Client: Two sequences are on the table. The target is the excreted virulence factor EspC from Nocardia, a protein of the type VII secretion family, and the binder is a 69-residue minibinder.
Target, EspC: MADQDFHVVPEALKLEAEEIRQTSGHWDAAKDKIQGTPMDLNALGSFGKDNAAKFNLATARLATKLREGSASIQSAADGLKTCANHFEGLDADYYRKFGYIDAQLGY
Binder, starting design: MSRKEALQIILDILKDMSKRVPRSTKRYLRKMKNYKGAGEAVKKVSKQYNEVQSLYDELISLVEEALKE

Co-folded model of the target and the binder:
Amino acid sequence: MADQDFHVVPEALKLEAEEIRQTSGHWDAAKDKIQGTPMDLNALGSFGKDNAAKFNLATARLATKLREGSASIQSAADGLKTCANHFEGLDADYYRKFGYIDAQLGY
Amino acid sequence: MSRKEALQIILDILKDMSKRVPRSTKRYLRKMKNYKGAGEAVKKVSKQYNEVQSLYDELISLVEEALKE
């Protein structure tokens, strides 16, 4: 079973990195939705132009913060990929002897 | 579409989106805390999450006040 079961830690880390990157997609999707929901000043009636302006300013700030958070999460996913590539450079025969190394390996 | 109907649609969108960001942040934090040296990344995303939630709260409050008119 060594040839079929021989999964090095780097592949598990790459899968983890992809899951983390997909998490950033929720921040990006939220950004896209808030950018697509501008408040129409005429729909607000007596709520007024000042409050619509405050709303649209806050949605712009929110979109910026959502993109920045997504980028931070993506950078962390890239860091995990870098770690996976580093572990991939380790002796593959050593890992074959011990099978999988748990993704919970501490640094 | 009436004014109240439009505001309610916006409110529903804001509330749904504000729930999705906390879920993804919890997933990120859970995964990252297993990796030594991730403390700065966890702190940065935690701060960004708090800023995002504050902005969602501000937007929801504006729409809820408008619905009272």
């Amino acid at each position: 079973m060594a040839d079929q079961d021989f999964h090095v830690v780097p592949e598990a880390l790459k899968l983890e990195a992809e899951e983390i990157r997909q998490t950033s997609g929720h921040w990006d999707a939220a950004k896209d939705k808030i950018q697509g929901t501008p408040m129409d000043l005429n729909a607000l009636g007596s709520f007024g132009k000042d409050n619509a302006a405050k709303f649209n300013l806050a949605t712009a700030r929110l979109a910026t913060k959502l993109r920045e958070g997504s980028a931070s999460i993506q950078s962390a996913a890239d860091g995990l990929k870098t770690c996976a590539n580093h572990f991939e450079g380790l002796d593959a025969d050593y890992y074959r002897k011990f099978g999988y190394i748990d993704a919970q390996l501490g640094y | 579409m009436s004014r109240k109907e439009a505001l309610q649609i916006i409110l529903d969108i804001l509330k749904d989106m504000s729930k999705r960001v906390p879920r993804s942040t919890k997933r990120y934090l859970r995964k990252m805390k297993n990796y030594k040296g991730a403390g700065e990344a966890v702190k940065k995303v935690s701060k960004q999450y708090n800023e995002v939630q504050s902005l969602y709260d501000e937007l929801i409050s504006l729409v809820e006040e408008a619905l009272k008119e």
What does the site look like, and how far can the answers be trusted?

Consultant: Every structure and every outcome discussed here is computed, not measured, so whether any of these designs really binds is unknown. In the model of the starting design, two binder helices lie along the target's helices. On the first, binder M17 sits against target A30, K33 and I34, V21 against W27, and Y28 against I20, I73 and A76, while K31 forms salt bridges with E16 and E19. On the second, binder V45 meets target I73, Y49 meets W27, and V52, L55 and Y56 gather around L62. L59 and L62 of the binder reach target F55, and binder E51 pairs with target K65. The site is therefore largely greasy, with charged residues around it.

Client: Start with the loop between the helices. Does K36Q make this a weaker binder of the target?

Consultant: Not weaker, just equivalent, by prediction; the starting design remains the incumbent. Binder K36 has no lasting contact with the target, and neither does Q36. Losing a positive charge there probably matters little because nothing on the target is engaging it.

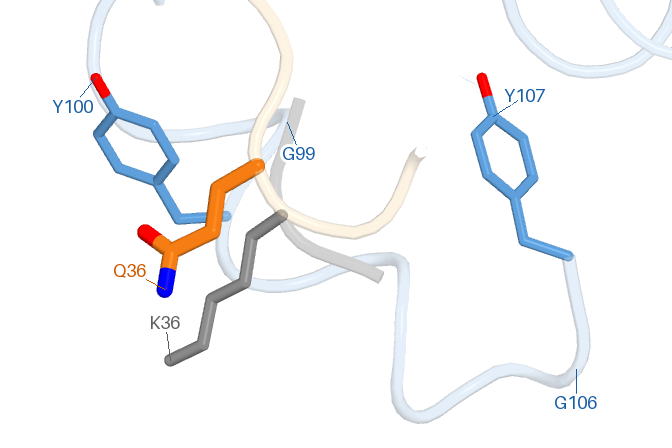
Close-up of K36Q, with the old side chain in gray, the new one in orange and target residues G99, Y100, G106 and Y107 in blue. In every panel, a dashed line is a polar contact in that particular model; only those that persist from model to model count as bonds in the text.

Client: Next, the second helix. What does Q48N do to the binder's affinity for the target?

Consultant: Nothing meaningful; predicted affinity holds steady, and the incumbent is unchanged. Binder Q48 lies against target W27 and hydrogen-bonds to S72. The shorter N48 keeps W27 and touches G69, but gives up the S72 bond. Keeping the tryptophan contact may be enough to offset that loss.

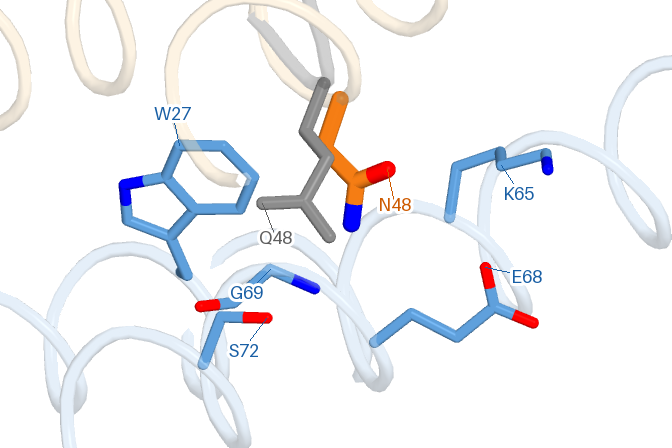
Close-up of Q48N, with target residues W27, K65, E68, G69 and S72.

Client: Further along that helix, summarise the binding consequence of Y56F.

Consultant: Enhanced binding, by prediction, so Y56F is carried forward and becomes the incumbent. Binder Y56 rests on target L62; F56 keeps that contact and adds I34. Phenylalanine lacks tyrosine's hydroxyl, which plausibly suits these two greasy neighbours better. Other contacts shift as well: binder L55 gains target A58, while L14 loses F55.

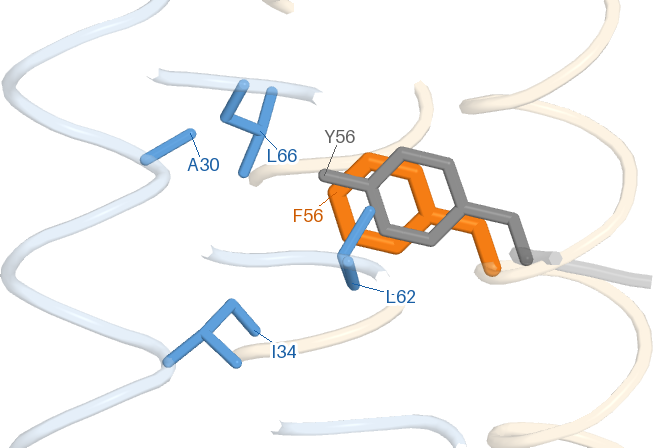
Close-up of Y56F, with target residues A30, I34, L62 and L66.

Client: With F56 in place, go to the end of the first helix. Does N34K render the binder less effective at binding the target?

Consultant: No; it is predicted to be equally effective, and the incumbent stays without it. N34 makes no lasting contact, whereas K34 forms a salt bridge with target E16. Opposite charges explain the new pairing, but the contacts don't show why it brings no predicted benefit. One possibility is that binder K31 already serves that acidic patch.

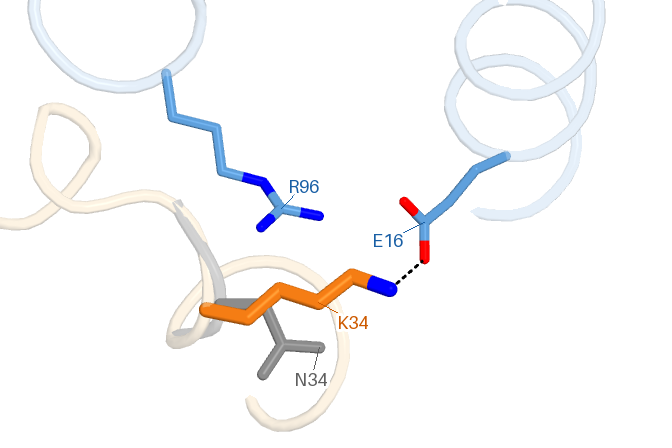
Close-up of N34K, with target residues E16 and R96.

Client: Near the far end of the second helix, is L62M a gain or a loss for binding?

Consultant: Seemingly neither; the prediction is a wash, and L62 stays in the incumbent. Binder L62 lies against target K54 and F55. M62 holds both and also reaches N51. Leucine and methionine are both greasy and similar in size, which likely makes them interchangeable here.

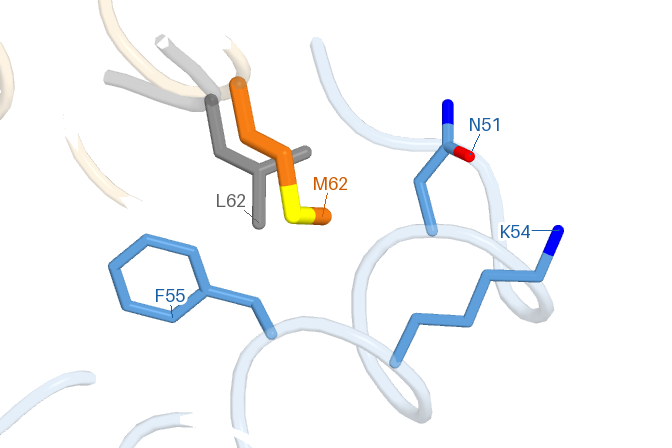
Close-up of L62M, with target residues N51, K54 and F55.

Client: Back to position 48, now alongside F56. Does Q48T make this a weaker binder?

Consultant: Not weaker, just equivalent, according to the prediction, and the incumbent keeps Q48. That glutamine touches target W27 and G69 and hydrogen-bonds to S72. T48 stays on W27 and meets K65, but loses G69 and the S72 bond. As with asparagine, the retained W27 contact may compensate.

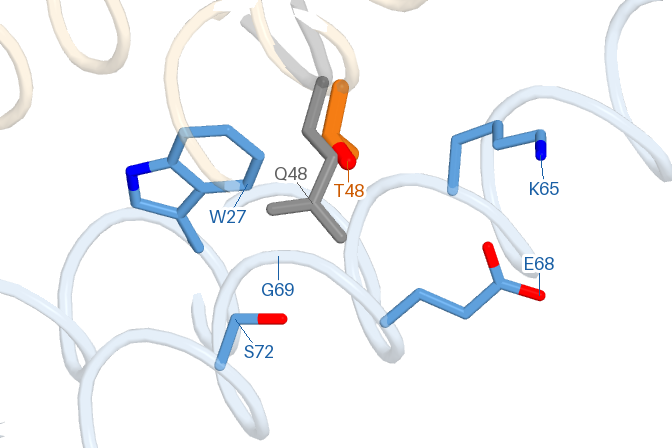
Close-up of Q48T in the F56 background, with target residues W27, K65, E68, G69 and S72.

Client: At the very last residue, what does E69Q do to the binder's affinity?

Consultant: Nothing meaningful; the predicted affinity holds steady, and the incumbent is not replaced. Binder E69 only grazes target S46, while Q69 settles against F47. The replacement removes a negative charge, but that charge has no partner in this model, which may be why its loss costs nothing.

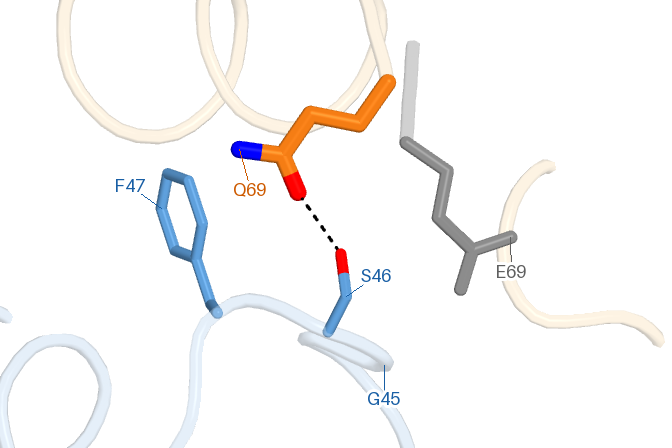
Close-up of E69Q in the F56 background, with target residues G45, S46 and F47.

Client: Midway along the first helix, summarise the binding consequence of S24A.

Consultant: Enhanced binding, by prediction. S24A joins Y56F, and the pair is the new incumbent. In the starting model S24 hydrogen-bonds to target W27, but in the F56 design it only rests against H26, and A24 keeps that contact. Removing a hydroxyl with no steady partner on the target is a plausible reason for the improvement.

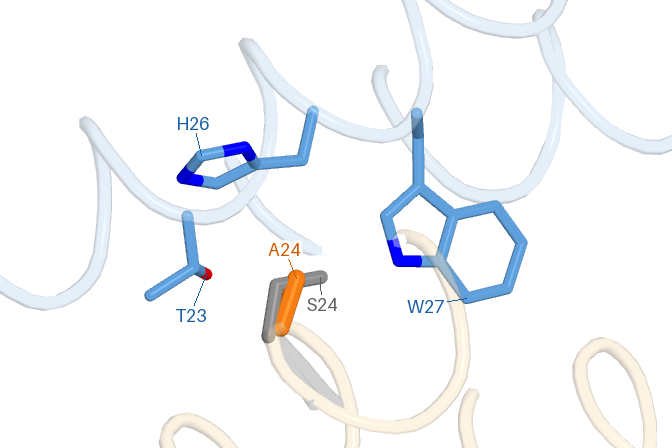
Close-up of S24A, with target residues T23, H26 and W27.

Client: The background has changed, so Q48T deserves another trial. Does it render the binder less effective now?

Consultant: No; equally effective, by prediction, and Q48 remains in the incumbent. The local exchange repeats: T48 keeps target W27 and gains K65, at the expense of G69 and the S72 hydrogen bond. Elsewhere, binder V52 loses W27 and L62 gains F47. Holding W27 again looks like the likeliest reason for the level result.

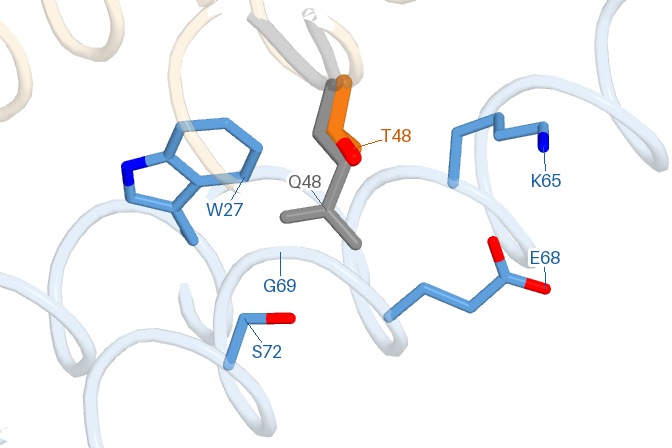
Close-up of Q48T in the background carrying F56 and A24, with target residues W27, K65, E68, G69 and S72.

Client: Lower on the first helix, is M32R a gain or a loss for binding?

Consultant: Seemingly a loss: the prediction puts it below the incumbent, which keeps M32. Binder M32 sits against target I20 and L80, both greasy. R32 only brushes those two and A76, and it finds no acidic partner. A positive charge is probably a poor match for such apolar surroundings.

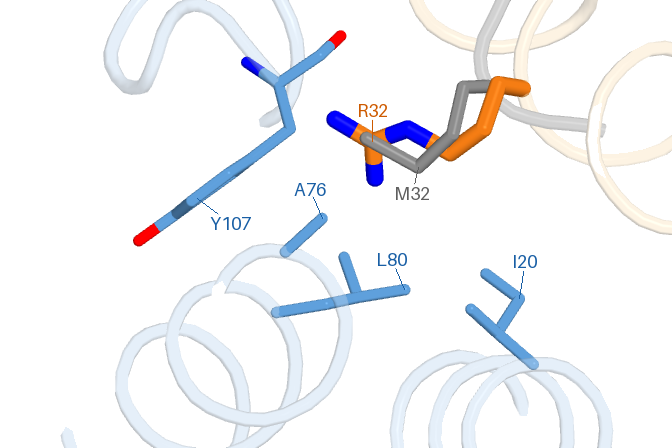
Close-up of M32R, with target residues I20, A76, L80 and Y107.

Client: Return to position 62 with a bulkier ring. Does L62Y make the binder weaker?

Consultant: Not weaker, just equivalent, as predicted, so the incumbent still has L62. Y62 keeps the leucine's contacts with target K54 and F55 and adds N51, much as methionine does. An aromatic ring can lie against F55 just as an aliphatic chain can, which may explain the tolerance.

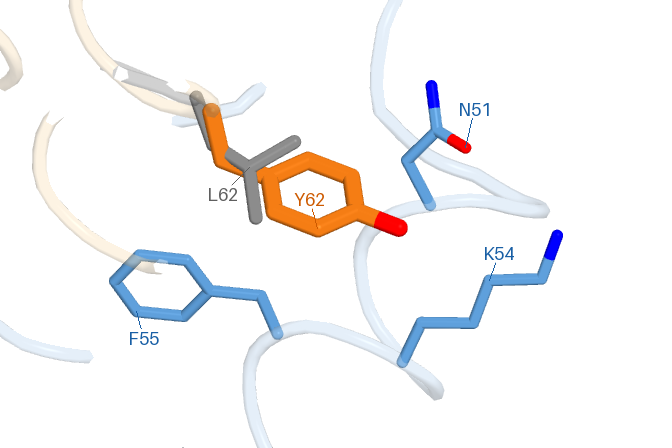
Close-up of L62Y, with target residues N51, K54 and F55.

Client: Near the start of the first helix, what does A6P do to affinity?

Consultant: Nothing meaningful; predicted affinity holds steady, and A6 is retained in the incumbent. A6 makes only a slight contact with target A43, and P6 makes none that lasts. With so little contact to lose, a neutral result is unsurprising. Nearby, binder R3 also loses its packing against S46.

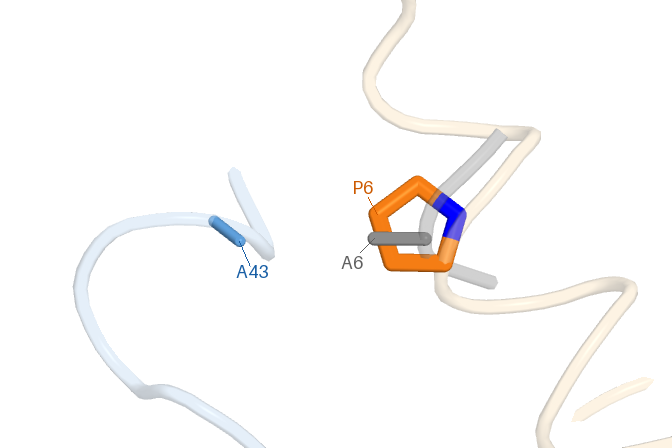
Close-up of A6P, with target residue A43.

Client: On the same helix, summarise the binding consequence of R27K.

Consultant: Unaltered binding, by prediction, and the incumbent keeps R27. Arginine and lysine both rest against target T23 from this position. Both are long and positively charged, so the exchange probably preserves what the site sees.

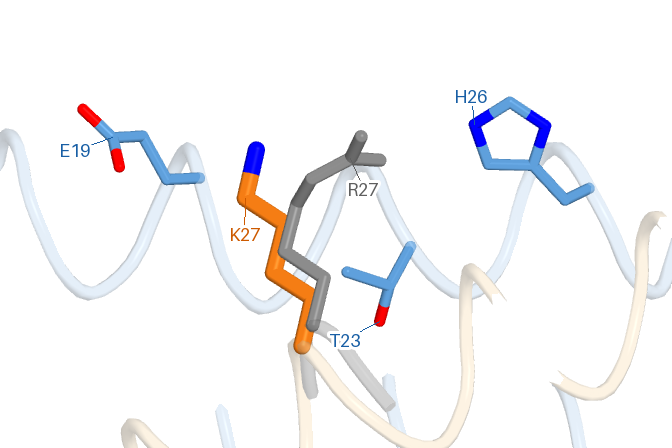
Close-up of R27K, with target residues E19, T23 and H26.

Client: E69Q also merits a second look in the current background. Does it render the binder less effective?

Consultant: No; equally effective, by prediction, and E69 stays in the incumbent. This time there is more to lose, because E69 hydrogen-bonds to target S46 and Q69 merely grazes that serine. The contacts don't explain why this costs nothing, though a bond at the chain's end may contribute little.

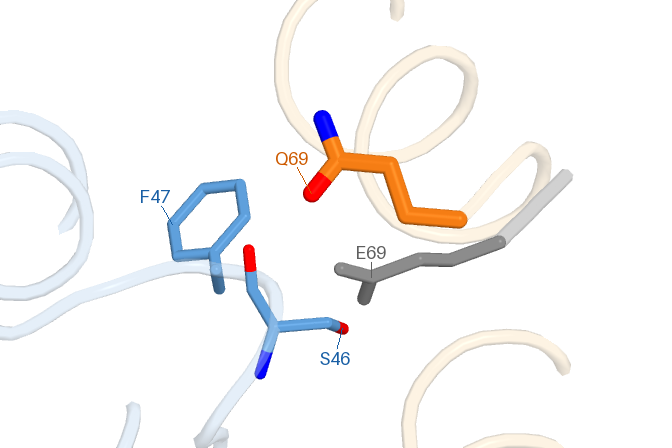
Close-up of E69Q in the background carrying F56 and A24, with target residues S46 and F47.

Client: Late in the second helix, is V63D a gain or a loss?

Consultant: Seemingly neither; the prediction calls it a wash, and V63 remains in the incumbent. V63 lies against target F55, whereas D63 has only faint contact with F55 and F47. A charged side chain is no natural partner for two phenylalanines, so a loss would be easy to imagine. The contacts don't account for its absence.

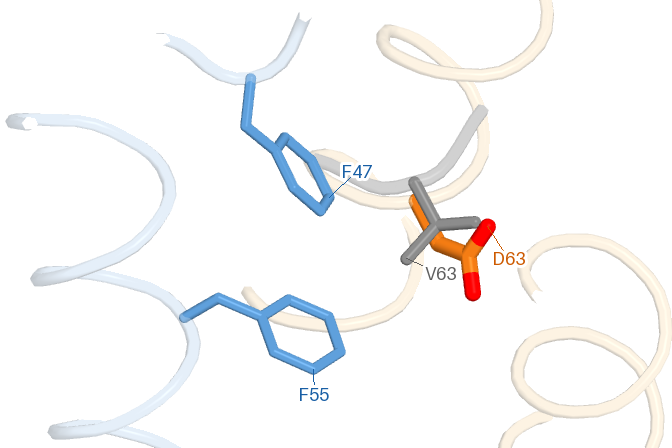
Close-up of V63D, with target residues F47 and F55.

Client: Position 48 once more, this time with a charge. Does Q48K make the binder weaker?

Consultant: Not weaker, just equivalent, by prediction, and the incumbent holds on to Q48. K48 keeps target W27 and G69 and forms a salt bridge with E68, but it loses the S72 hydrogen bond and sits close to K65, which has the same charge. The attraction and the repulsion may roughly cancel.

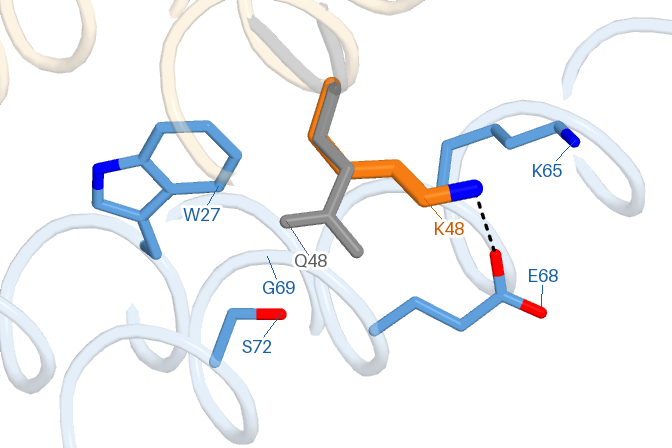
Close-up of Q48K, with target residues W27, K65, E68, G69 and S72.

Client: At the start of the first helix, what does R3I do to the binder's affinity?

Consultant: Nothing meaningful; predicted affinity holds steady, and R3 stays in the incumbent. R3 packs against target S46 and hydrogen-bonds to it. I3 drops both and lies against L44 instead. A polar contact is exchanged for a greasy one, and the two may be worth about the same here.

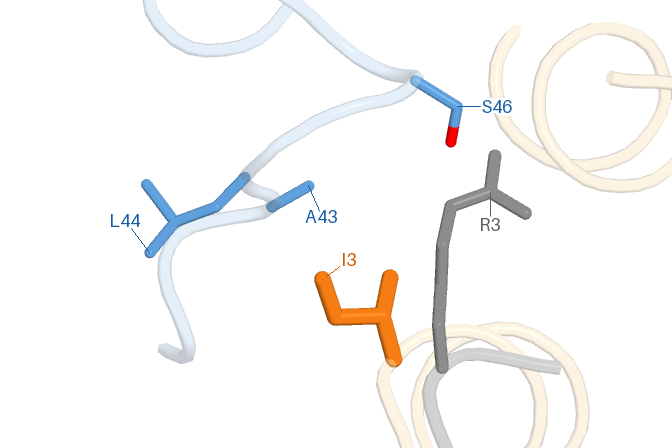
Close-up of R3I, with target residues A43, L44 and S46.

Client: In the middle of the second helix, summarise the binding consequence of E51Q.

Consultant: Unaltered binding, by prediction, so the incumbent keeps E51. That glutamate forms a salt bridge with target K65. Q51 has no charge and cannot, yet it still rests against the lysine. This remaining contact may soften the loss, though the model doesn't settle the matter.

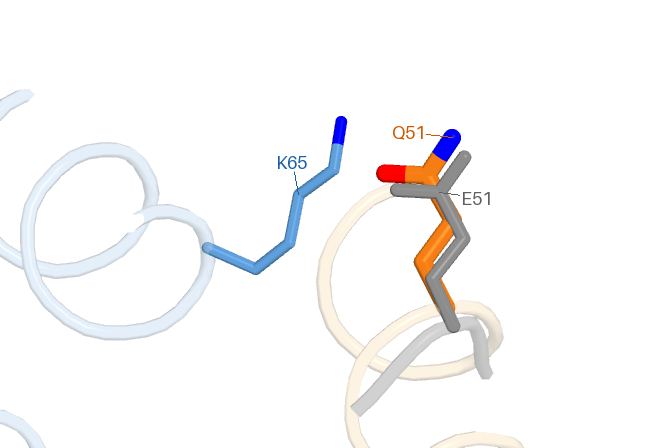
Close-up of E51Q, with target residue K65.

Client: And on the first helix, does M17L render the binder less effective?

Consultant: No; equally effective, by prediction, and M17 remains. L17 keeps target A30 and K33 and adds I34, while binder R20 loses its hydrogen bond and packing with H26. One greasy side chain replaces another of similar size, which probably explains most of the neutrality.

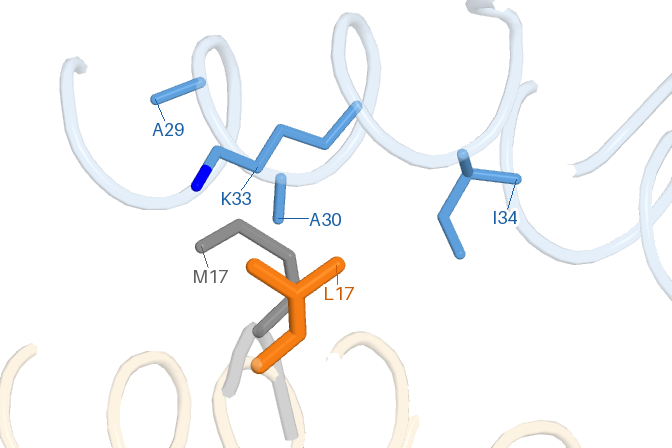
Close-up of M17L, with target residues A29, A30, K33 and I34.

Client: Which design stands at the end, and how does it compare with the starting one?

Consultant: The best design carries two replacements, Y56F and S24A, and is predicted to bind far better than the starting design. Each improved on the incumbent of its moment when tried alone.
Final design: MSRKEALQIILDILKDMSKRVPRATKRYLRKMKNYKGAGEAVKKVSKQYNEVQSLFDELISLVEEALKE

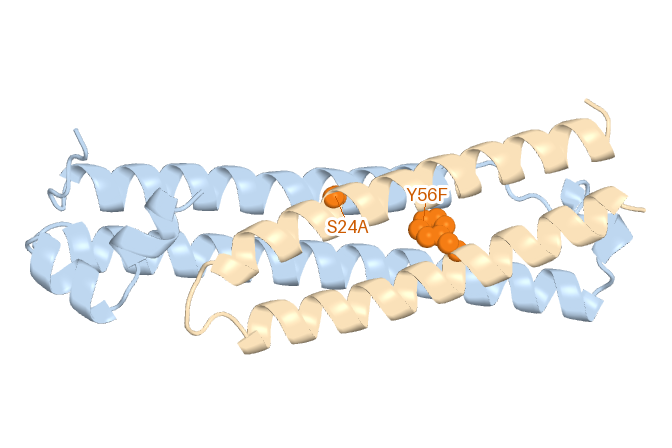
The whole final complex, with the target in pale blue, the binder in pale orange and the side chains that differ from the start as orange spheres.

Client: What, then, does this target want from a binder?

Consultant: The predictions favor a greasy core across both helices. At binder position 56, beside target L62, they prefer phenylalanine to tyrosine. The extra contact with I34 comes and goes between models, so it is not something to rely on. At position 24, beside target H26, they prefer alanine to serine, which suggests keeping that spot small and free of an idle polar group. At position 32, methionine suits target I20 and L80, and arginine is the one replacement predicted to do harm.

Client: And the positions where nothing changes?

Consultant: They show tolerance, not irrelevance. Position 17 accepts methionine or leucine, and position 62 accepts leucine, methionine or tyrosine, so a sizeable greasy or aromatic side chain serves at both. Position 48 takes glutamine, asparagine, threonine or lysine, all of which keep target W27; the S72 hydrogen bond looks dispensable. Position 27 accepts either long, positive side chain. Binder V21, Y28, Y35, V45, Y49, V52, L55 and L59 also line the modelled interface, but no trial tests them, so keeping them is prudence rather than a demonstrated need.

Client: What should a designer avoid?

Consultant: Above all, placing a positive charge in the greasy pocket around target I20 and L80. That caution doesn't extend to every charge near a greasy residue, since aspartate at position 63 is predicted to be neutral. Nor should a new polar contact be assumed to help: the salt bridge from K34 to target E16 brings no predicted gain, and losing the one between E51 and K65 brings no predicted loss. For this target, the predictions reward matching greasy surfaces and removing unpartnered hydroxyls more than adding charges at the edge.